Mutating a minibinder against a Rap1a immunity protein domain

The target is a Rap1a immunity protein domain-containing protein from unclassified Hydrogenophilales.

Target sequence: MNIIKKTIAAIVIAAASMPTQAEFVTGNQLANDLRERAKYETGNGGLTYGAISSSGFISGVADFANDGKHVCFPEATTSGQVNAVVTKYVLDNPQDWNESAVDLVYMAIREAFPCKKKGAK

Starting binder sequence: SQLERLIRRVRRALAASNAIIAEIAQEAEESGDPKVIRLAETMISILILLQIKRLVALAEAIAGPGTLEERIERLERKKREREGQ

Co-folded model of the target and the binder:
């Protein structure tokens, strides 16, 4: 019973919240969201949809990027650290904001957390 | 295959989030306290949004032009050219 309610709620929210216009987020939109998050972190703004959505998006990229081949997260890596790495990369590279947000986030993670040992577990 | 590993990683992350959501909901229902229930609803909404954004990232990684690796190799080349000049 409760499992069915939770599943239905998740499906409804997922379906209702999917972007329809320009389904692919660009670096421009990601940069806007990351600036909103920065305002929240410094006490200059509230917790916005952009701040939350950028955190989820970065977590999603990190989930599939962690392949032990190109990206290797050290044991103590936190989501906050990954967010900070991605934020710095994106905001430091405005010349790339026309690129896909997924590609920029993956580039940031791959550059910051490369695998140093080939064939690492 | 790499696609199978990618799907498995995303599935594991979603399953972990669902387990946390289930625990939060169960504790709130058992408390019977309206303030605890309202807080739980807020926390669950945030967690669901995070899950939705994880799925969006996966969809964009898969659906973009060419493969993700091809797109990344292009961006790496662009970066090397900027640094070499």
């Amino acid at each position: 019973m409760n499992i069915i309610k939770k599943t239905i709620a998740a499906i409804v929210i997922a379906a209702a919240s999917m972007p329809t216009q320009a389904e692919f987020v660009t670096g421009n939109q990601l940069a806007n969201d990351l600036r909103e998050r920065a305002k929240y972190e410094t006490g200059n703004g509230g917790l916005t949809y952009g701040a939350i959505s950028s955190s989820g998006f970065i977590s999603g990229v990190a989930d599939f990027a962690n392949d032990g081949k190109h990206v290797c997260f050290p044991e103590a890596t936190t989501s906050g650290q990954v967010n900070a790495v991605v934020t710095k990369y994106v905001l430091d590279n405005p010349q790339d904001w026309n690129e896909s947000a997924v590609d920029l986030v993956y580039m940031a993670i791959r550059e910051a957390f490369p695998c140093k040992k080939k064939g690492a577990k | 295959s790499q696609l199978e590993r990618l799907i498995r990683r995303v599935r594991r992350a979603l399953a972990a989030s669902n387990a946390i959501i289930a625990e939060i909901a169960q504790e709130a229902e058992e408390s019977g306290d309206p303030k605890v229930i309202r807080l739980a609803e807020t926390m669950i909404s945030i967690l669901i949004l995070l899950q939705i954004k994880r799925l969006v990232a996966l969809a964009e990684a898969i659906a973009g032009p060419g493969t993700l690796e091809e797109r990344i190799e292009r961006l790496e080349r662009k970066k090397r050219e900027r640094e070499g000049q």

All structures and binding effects here are computed predictions, and none is measured.

Does A57V with R71E and R82E strengthen the binder's hold? In the starting design, our first parent sequence, Ala57 in helix 2 rests against target Phe57 and Gly60. In helix 3, Arg71 and Arg82 form salt bridges to target Asp103 and Asp96.

Result: No, predicted binding gets far weaker, and no reliable bound structure emerges. Both glutamates would face acidic partners, so repulsion is plausible, and valine may add crowding.

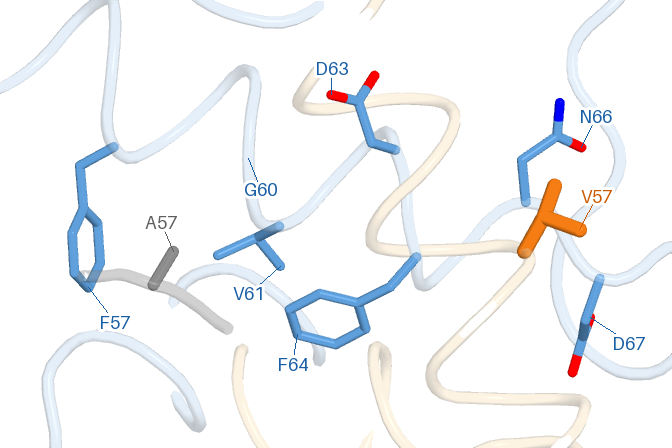
A57V laid onto the parent's pose near target Phe57 and Gly60, with the old side chain gray, the new one orange and target residues blue. Only one of the repeated predictions is pictured each time, with dashes for its possible hydrogen bonds; the discussion ignores those that don't recur across predictions.

Does the L49I, A61I mutant retain, exceed or fall short of the parent's binding? In helix 2, Leu49 touches target Tyr49 and Ile52, and Ala61 touches target Phe64.

Result: It exceeds it in the prediction and becomes the parent sequence. Both positions keep their partners, while Ile49 adds target Ser53 and Ile61 reaches target Val102. Fuller nonpolar packing probably helps, though neither mutation is tested alone.

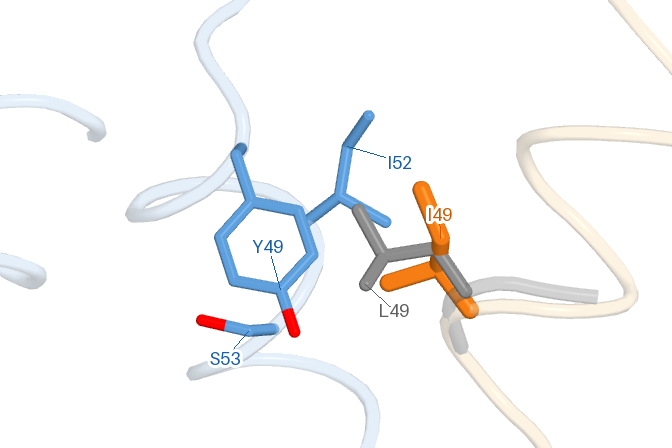
L49I beside target Tyr49, Ile52 and Ser53.

Would you expect I49Q, L68I and L75H to loosen the hold? Ile49 lies against target Tyr49, Ile52 and Ser53. In helix 3, Leu68 meets target Phe64 and Tyr106, and Leu75 meets target Glu99, Asp103 and Met107.

Result: Yes, the modelled hold loosens. Ile68 keeps the same partners, but Gln49 only grazes the target, His75 now touches target Asp96 and Met107, and nearby salt bridges disappear. Putting polar side chains in these packing positions is a likely cost.

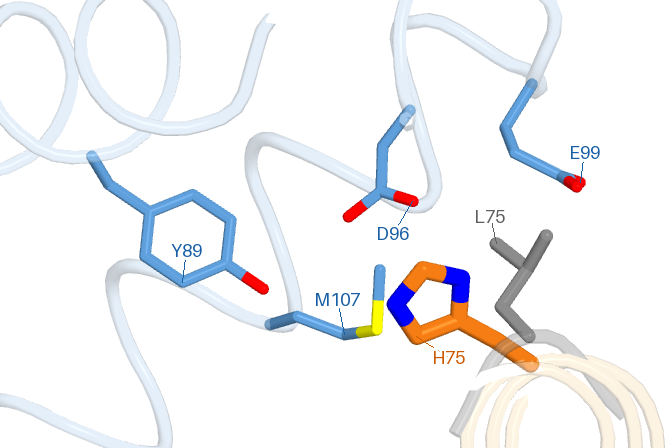
L75H among target Asp96, Glu99 and Met107.

How does the K53Q, I72V mutant compare with the parent sequence? Lys53 in helix 2 lies along target Tyr49, Ser53 and Gly56, and Ile72 in helix 3 touches target Asp103 and Tyr106.

Result: Its predicted affinity falls short. Gln53 hydrogen bonds to target Tyr49 and Val72 adds target Met107, so the local contacts do not explain the decline. Losses elsewhere may matter: Ile61 leaves target Val102, and Lys78 loses its bridge to target Asp96.

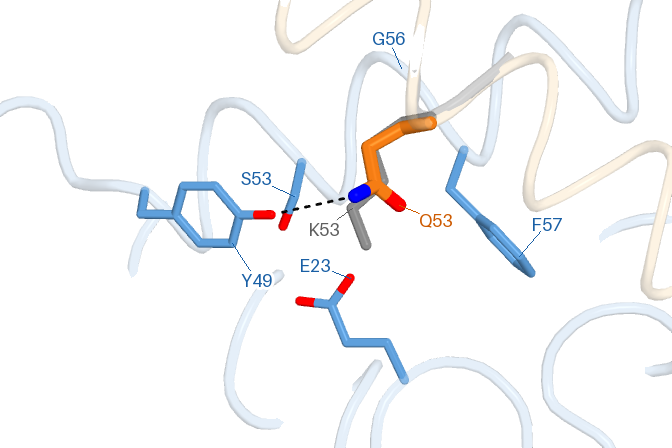
K53Q near target Tyr49, Ser53, Gly56 and Phe57.

What is your verdict on I49A, K53L and R54Q: tighter, looser or the same? Ile49 and Lys53 share target Tyr49 and Ser53, while neighbouring Arg54 touches target Gly60 and pairs with target Asp63.

Result: Far looser, by prediction, with no dependable placement of the binder. Alanine offers less packing surface and glutamine cannot form a salt bridge, so helix 2 probably loses several supports at once.

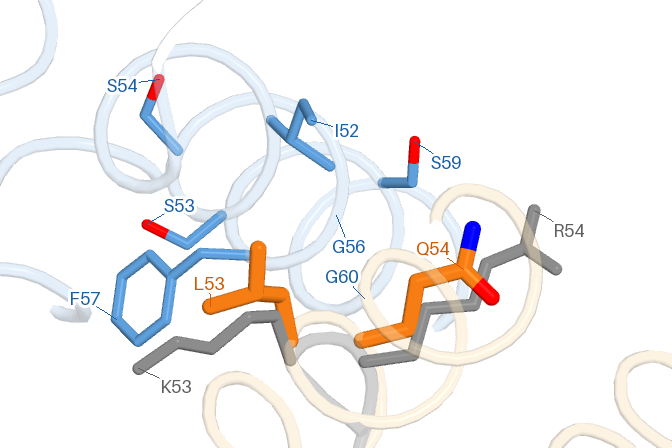
K53L and R54Q laid onto the parent's pose near target Ser53, Gly56 and Gly60.

Do I49P, K53A and E69V strengthen binding? Ile49 and Lys53 cover the patch around target Tyr49, and Glu69 in helix 3 pairs with target Arg110.

Result: No, computed binding gets weaker, and the bound arrangement is uncertain. Proline lacks the backbone hydrogen that a helix needs and may distort helix 2, while alanine cannot reach as far as lysine.

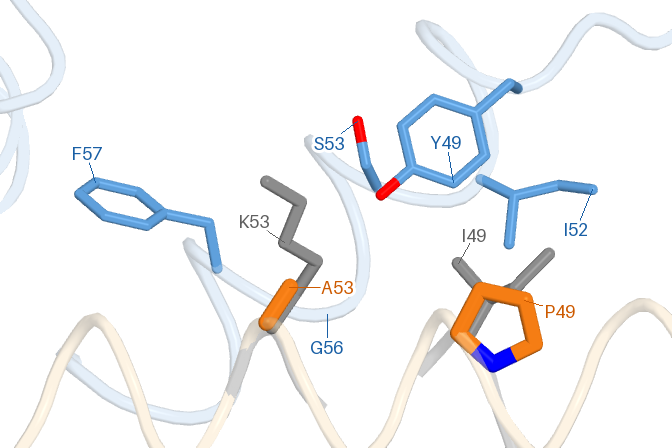
K53A and I49P laid onto the parent's pose near target Tyr49, Ile52 and Ser53.

Will K53F, V56Y and A57Y retain, exceed or fall short of the parent's binding? Lys53 touches target Tyr49, Ser53 and Gly56, Val56 touches target Phe57, and Ala57 meets target Phe57 and Gly60.

Result: The mutant is predicted to fall far short, and no convincing complex forms. The target's glycines let a helix approach closely, and aromatic rings probably leave too little room for that approach.

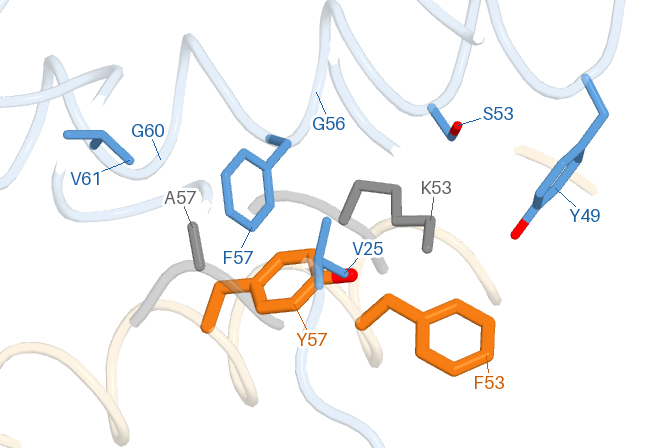
A57Y and K53F laid onto the parent's pose near target Gly56, Phe57 and Gly60.

Would you expect A57L with E60D to loosen the hold? Ala57 sits over target Phe57 and Gly60. One turn along, Glu60 touches target Phe24 and Val102 and hydrogen bonds to the backbone of target Val25.

Result: Yes, the predicted hold loosens greatly, leaving no trustworthy structure. Leucine may be too bulky opposite target Gly60, although its effect cannot be separated from the aspartate's.

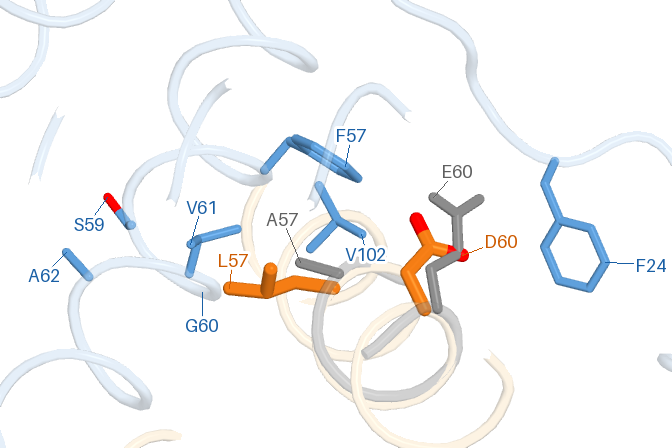
A57L and E60D laid onto the parent's pose near target Phe24, Phe57 and Gly60.

How does the L6F, E60D, K79E mutant compare with the parent? Leu6 in helix 1 touches target Phe64, and Glu60 bonds to the backbone of target Val25. Lys79 in helix 3 touches target Met107 and pairs with target Glu111.

Result: It falls short in modelled affinity. Phe6 gains contacts, and Asp60 bonds to the backbone of target Phe24 and Val25. However, Glu79 now sits near target Glu111, and that repulsion may outweigh the gains.

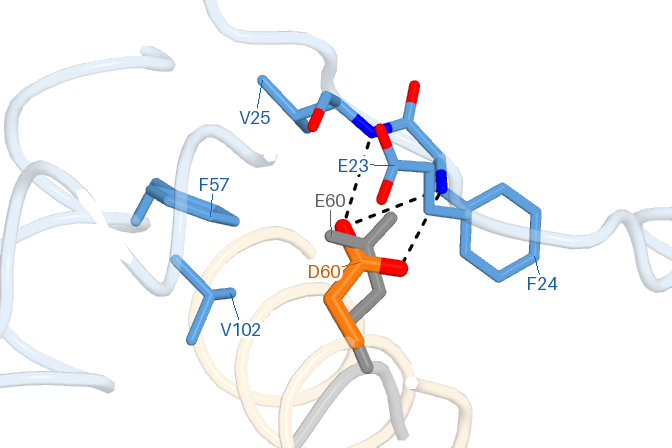
E60D beside target Glu23, Phe24, Val25 and Val102.

Tighter, looser or the same for R54K, E60D and L68K? Arg54 pairs with target Asp63, Glu60 holds the target loop at Val25, and Leu68 lies against target Phe64 and Tyr106.

Result: Looser, in the prediction, with no settled binding geometry. One plausible cost is placing the charge of Lys68 on an aromatic patch that leucine covers in the parent.

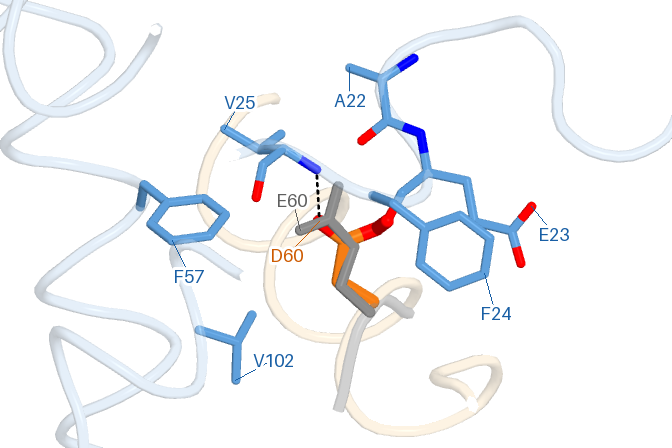
E60D with target Glu23, Phe24, Val25 and Phe57.

Do K53L, R54E and V56I strengthen the hold? Lys53 lies along target Tyr49, Ser53 and Gly56, Arg54 bridges to target Asp63, and Val56 touches target Phe57.

Result: No, predicted binding gets much weaker, and the binder cannot be placed reliably. Glu54 would turn the attraction to target Asp63 into repulsion, a likely contributor.

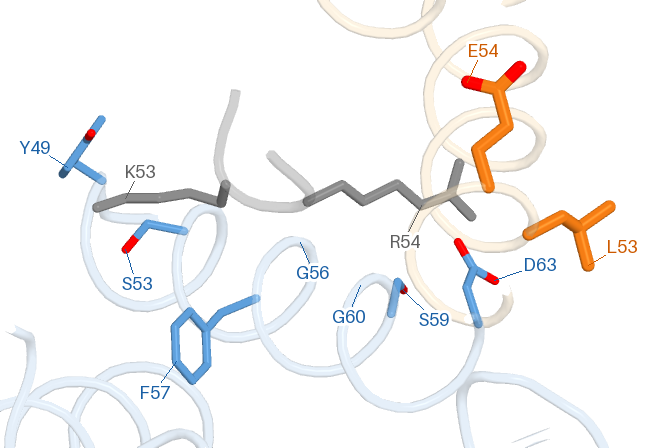
R54E and K53L laid onto the parent's pose near target Tyr49, Gly60 and Asp63.

Does the R9T, R54K, I72V mutant retain, exceed or fall short of the parent's binding? Arg9 in helix 1 bonds to the backbone of target Asp63 and Asn66, Arg54 pairs with that same aspartate, and Ile72 touches target Asp103 and Tyr106.

Result: It far exceeds it in the prediction and becomes the parent sequence. Lys54 keeps the salt bridge and adds target Ser59, Val72 adds target Met107, and Thr9 rests on target Asp63. Binder Gln2 and Arg5 now reach target Phe64, suggesting that the smaller threonine lets helix 1 settle closer. R54K and I72V have each appeared in a mutant predicted to be weaker, so a combination's outcome need not apply to each member.

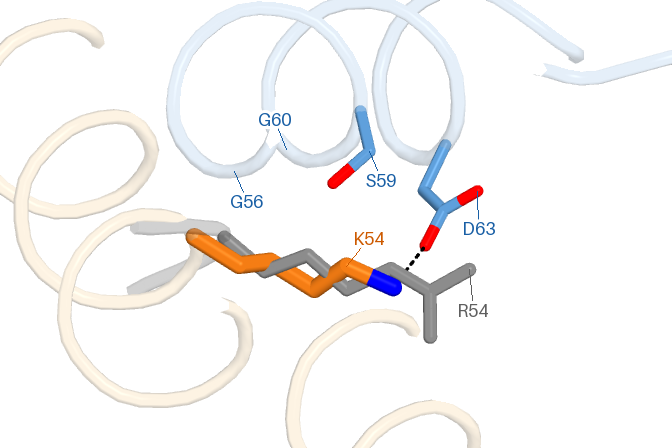
R54K beside target Ser59, Gly60 and Asp63.

Would you expect L6A, S45A and E60N to loosen the hold? In this parent, Leu6 only brushes target Phe64, Ser45 in helix 2 touches target Ile11, and Glu60 touches target Phe24.

Result: No, the modelled hold tightens, and this mutant becomes the parent sequence. Ala6 settles against target Phe64, and Ala45 makes no lasting contact. Asn60 bonds to the backbone of target Glu23 and Val25 and touches target Phe24 and Val102. An amide can both donate and accept hydrogen bonds, which may suit this loop.

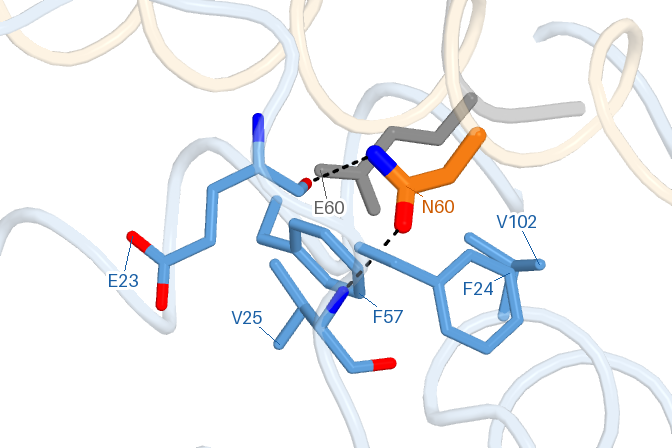
E60N beside target Glu23, Phe24, Val25 and Val102.

How does the Q2H, K79F mutant compare with the parent? Gln2 in helix 1 rests on target Phe64, while Lys79 touches target Met107 and pairs with target Glu111.

Result: Its predicted affinity falls far short. His2 hardly reaches target Phe64, and Phe79 touches target Glu111 with no charge to offer. Binder Lys53 also loses a hydrogen bond to target Tyr49. The missing salt bridge probably contributes.

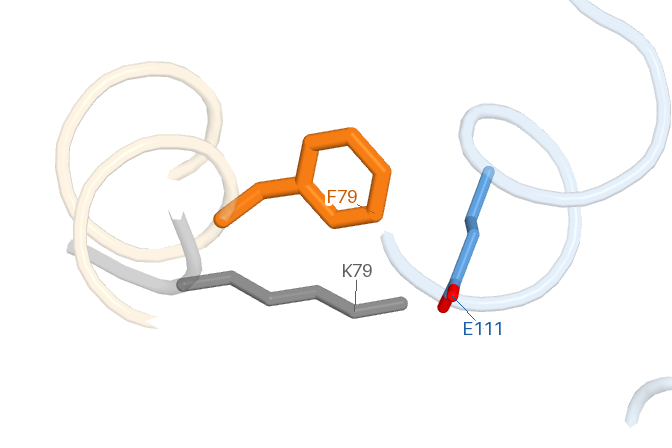
K79F beside target Glu111.

What is your verdict on E29S, A57V and E76S? Glu29 in helix 1 touches target Asn2, and Ala57 meets target Phe57 and Gly60. Glu76 in helix 3 touches target Met107 and pairs with target Arg110.

Result: Looser, as computed. Both serines make only glancing contact, though binder Glu73 takes over the bridge to target Arg110. Val57 adds target Val61, but Lys54 lifts off target Ser59 and Gly60, hinting that even valine nudges helix 2 outward.

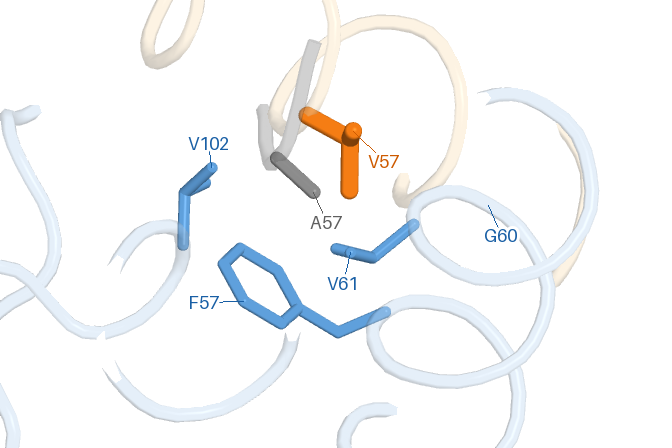
A57V among target Phe57, Gly60, Val61 and Val102.

Do K54T, L68F and E69W strengthen binding? Lys54 pairs with target Asp63, and Leu68 touches target Phe64, Asp103 and Tyr106. Glu69 touches target His70 and hydrogen bonds to target Tyr106, close to the like charge of target Asp67.

Result: No, predicted binding gets far weaker. Phe68 keeps the same partners, and Trp69 lies on target Phe64 and Tyr106 without the hydrogen bond. Thr54 bonds to the backbone of target Gly56, probably a poor exchange for the salt bridge.

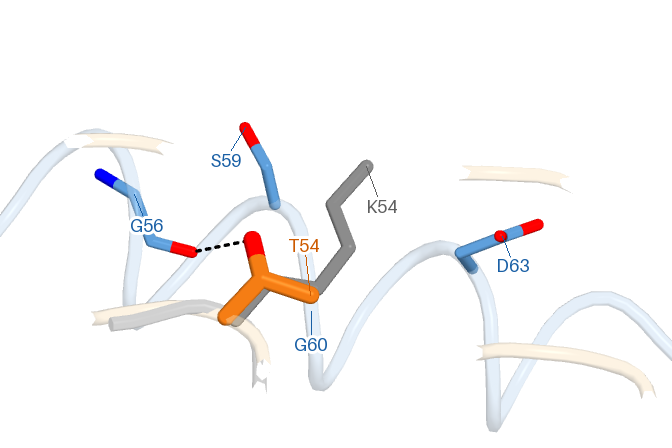
K54T near target Gly56, Gly60 and Asp63.

Does A25S with I52V retain, exceed or fall short of the parent's binding? Ala25 in helix 1 touches target Ile4, and Ile52 in helix 2 just grazes target Ala15.

Result: It retains about the same predicted binding, and the parent sequence stays. Ser25 brushes target Ile4 and Ile8, and Val52 has no consistent partner, suggesting that these contacts contribute little.

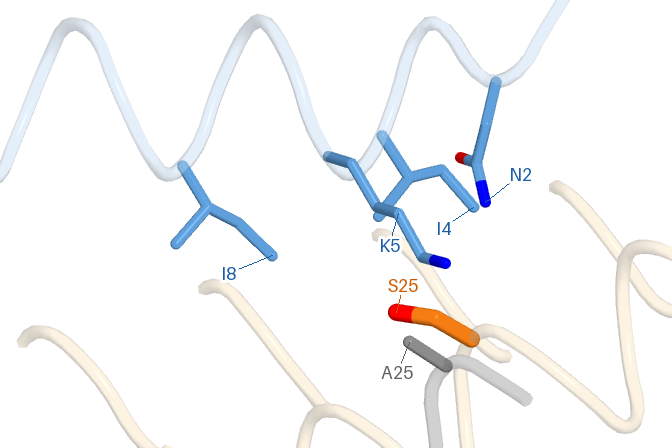
A25S near target Ile4 and Ile8.

The best design carries L6A, R9T, S45A, L49I, R54K, E60N, A61I and I72V, and is predicted to bind far better than the start.

Final binder sequence: SQLERAIRTVRRALAASNAIIAEIAQEAEESGDPKVIRLAETMIAILIILQIKKLVALANIIAGPGTLEERVERLERKKREREGQ

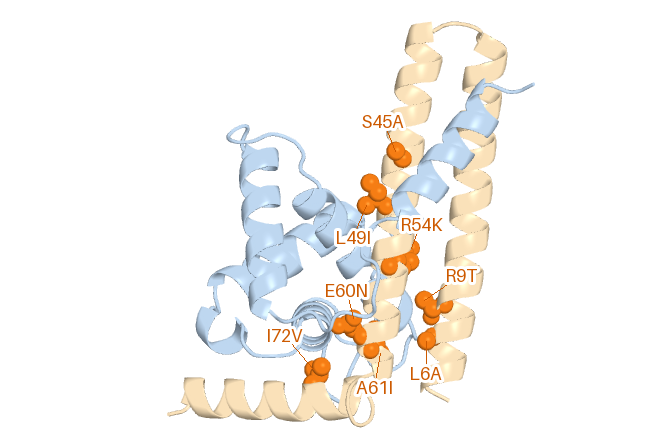
The final complex, with the target pale blue, the binder pale orange and side chains that differ from the start as orange spheres.

What, then, does this target want? Every mutant combines changes, so the preference at any one position is an inference. The predictions favor a binder whose helix 2 lies close against target Gly56 and Gly60, with a small alanine at 57 and isoleucines packing at 49 and 61. They also favor lysine at 53, a positive charge at 54 for target Asp63, and asparagine at 60 for the backbone of the target loop around Phe24.

In helix 3, they favor aliphatic side chains at 68, 72 and 75 against target Phe64, Tyr106 and Met107. Around these lie complementary charges, with binder Arg71, Lys79 and Arg82 facing target acids and Glu76 facing target Arg110. In helix 1, small residues at 6 and 9 go with better predicted binding as Gln2 and Arg5 reach target Phe64. The predictions argue against bulk at 57, proline within helix 2, polar replacements at 49, 68 and 75, and removing or reversing the positive charges that meet the target's acidic residues.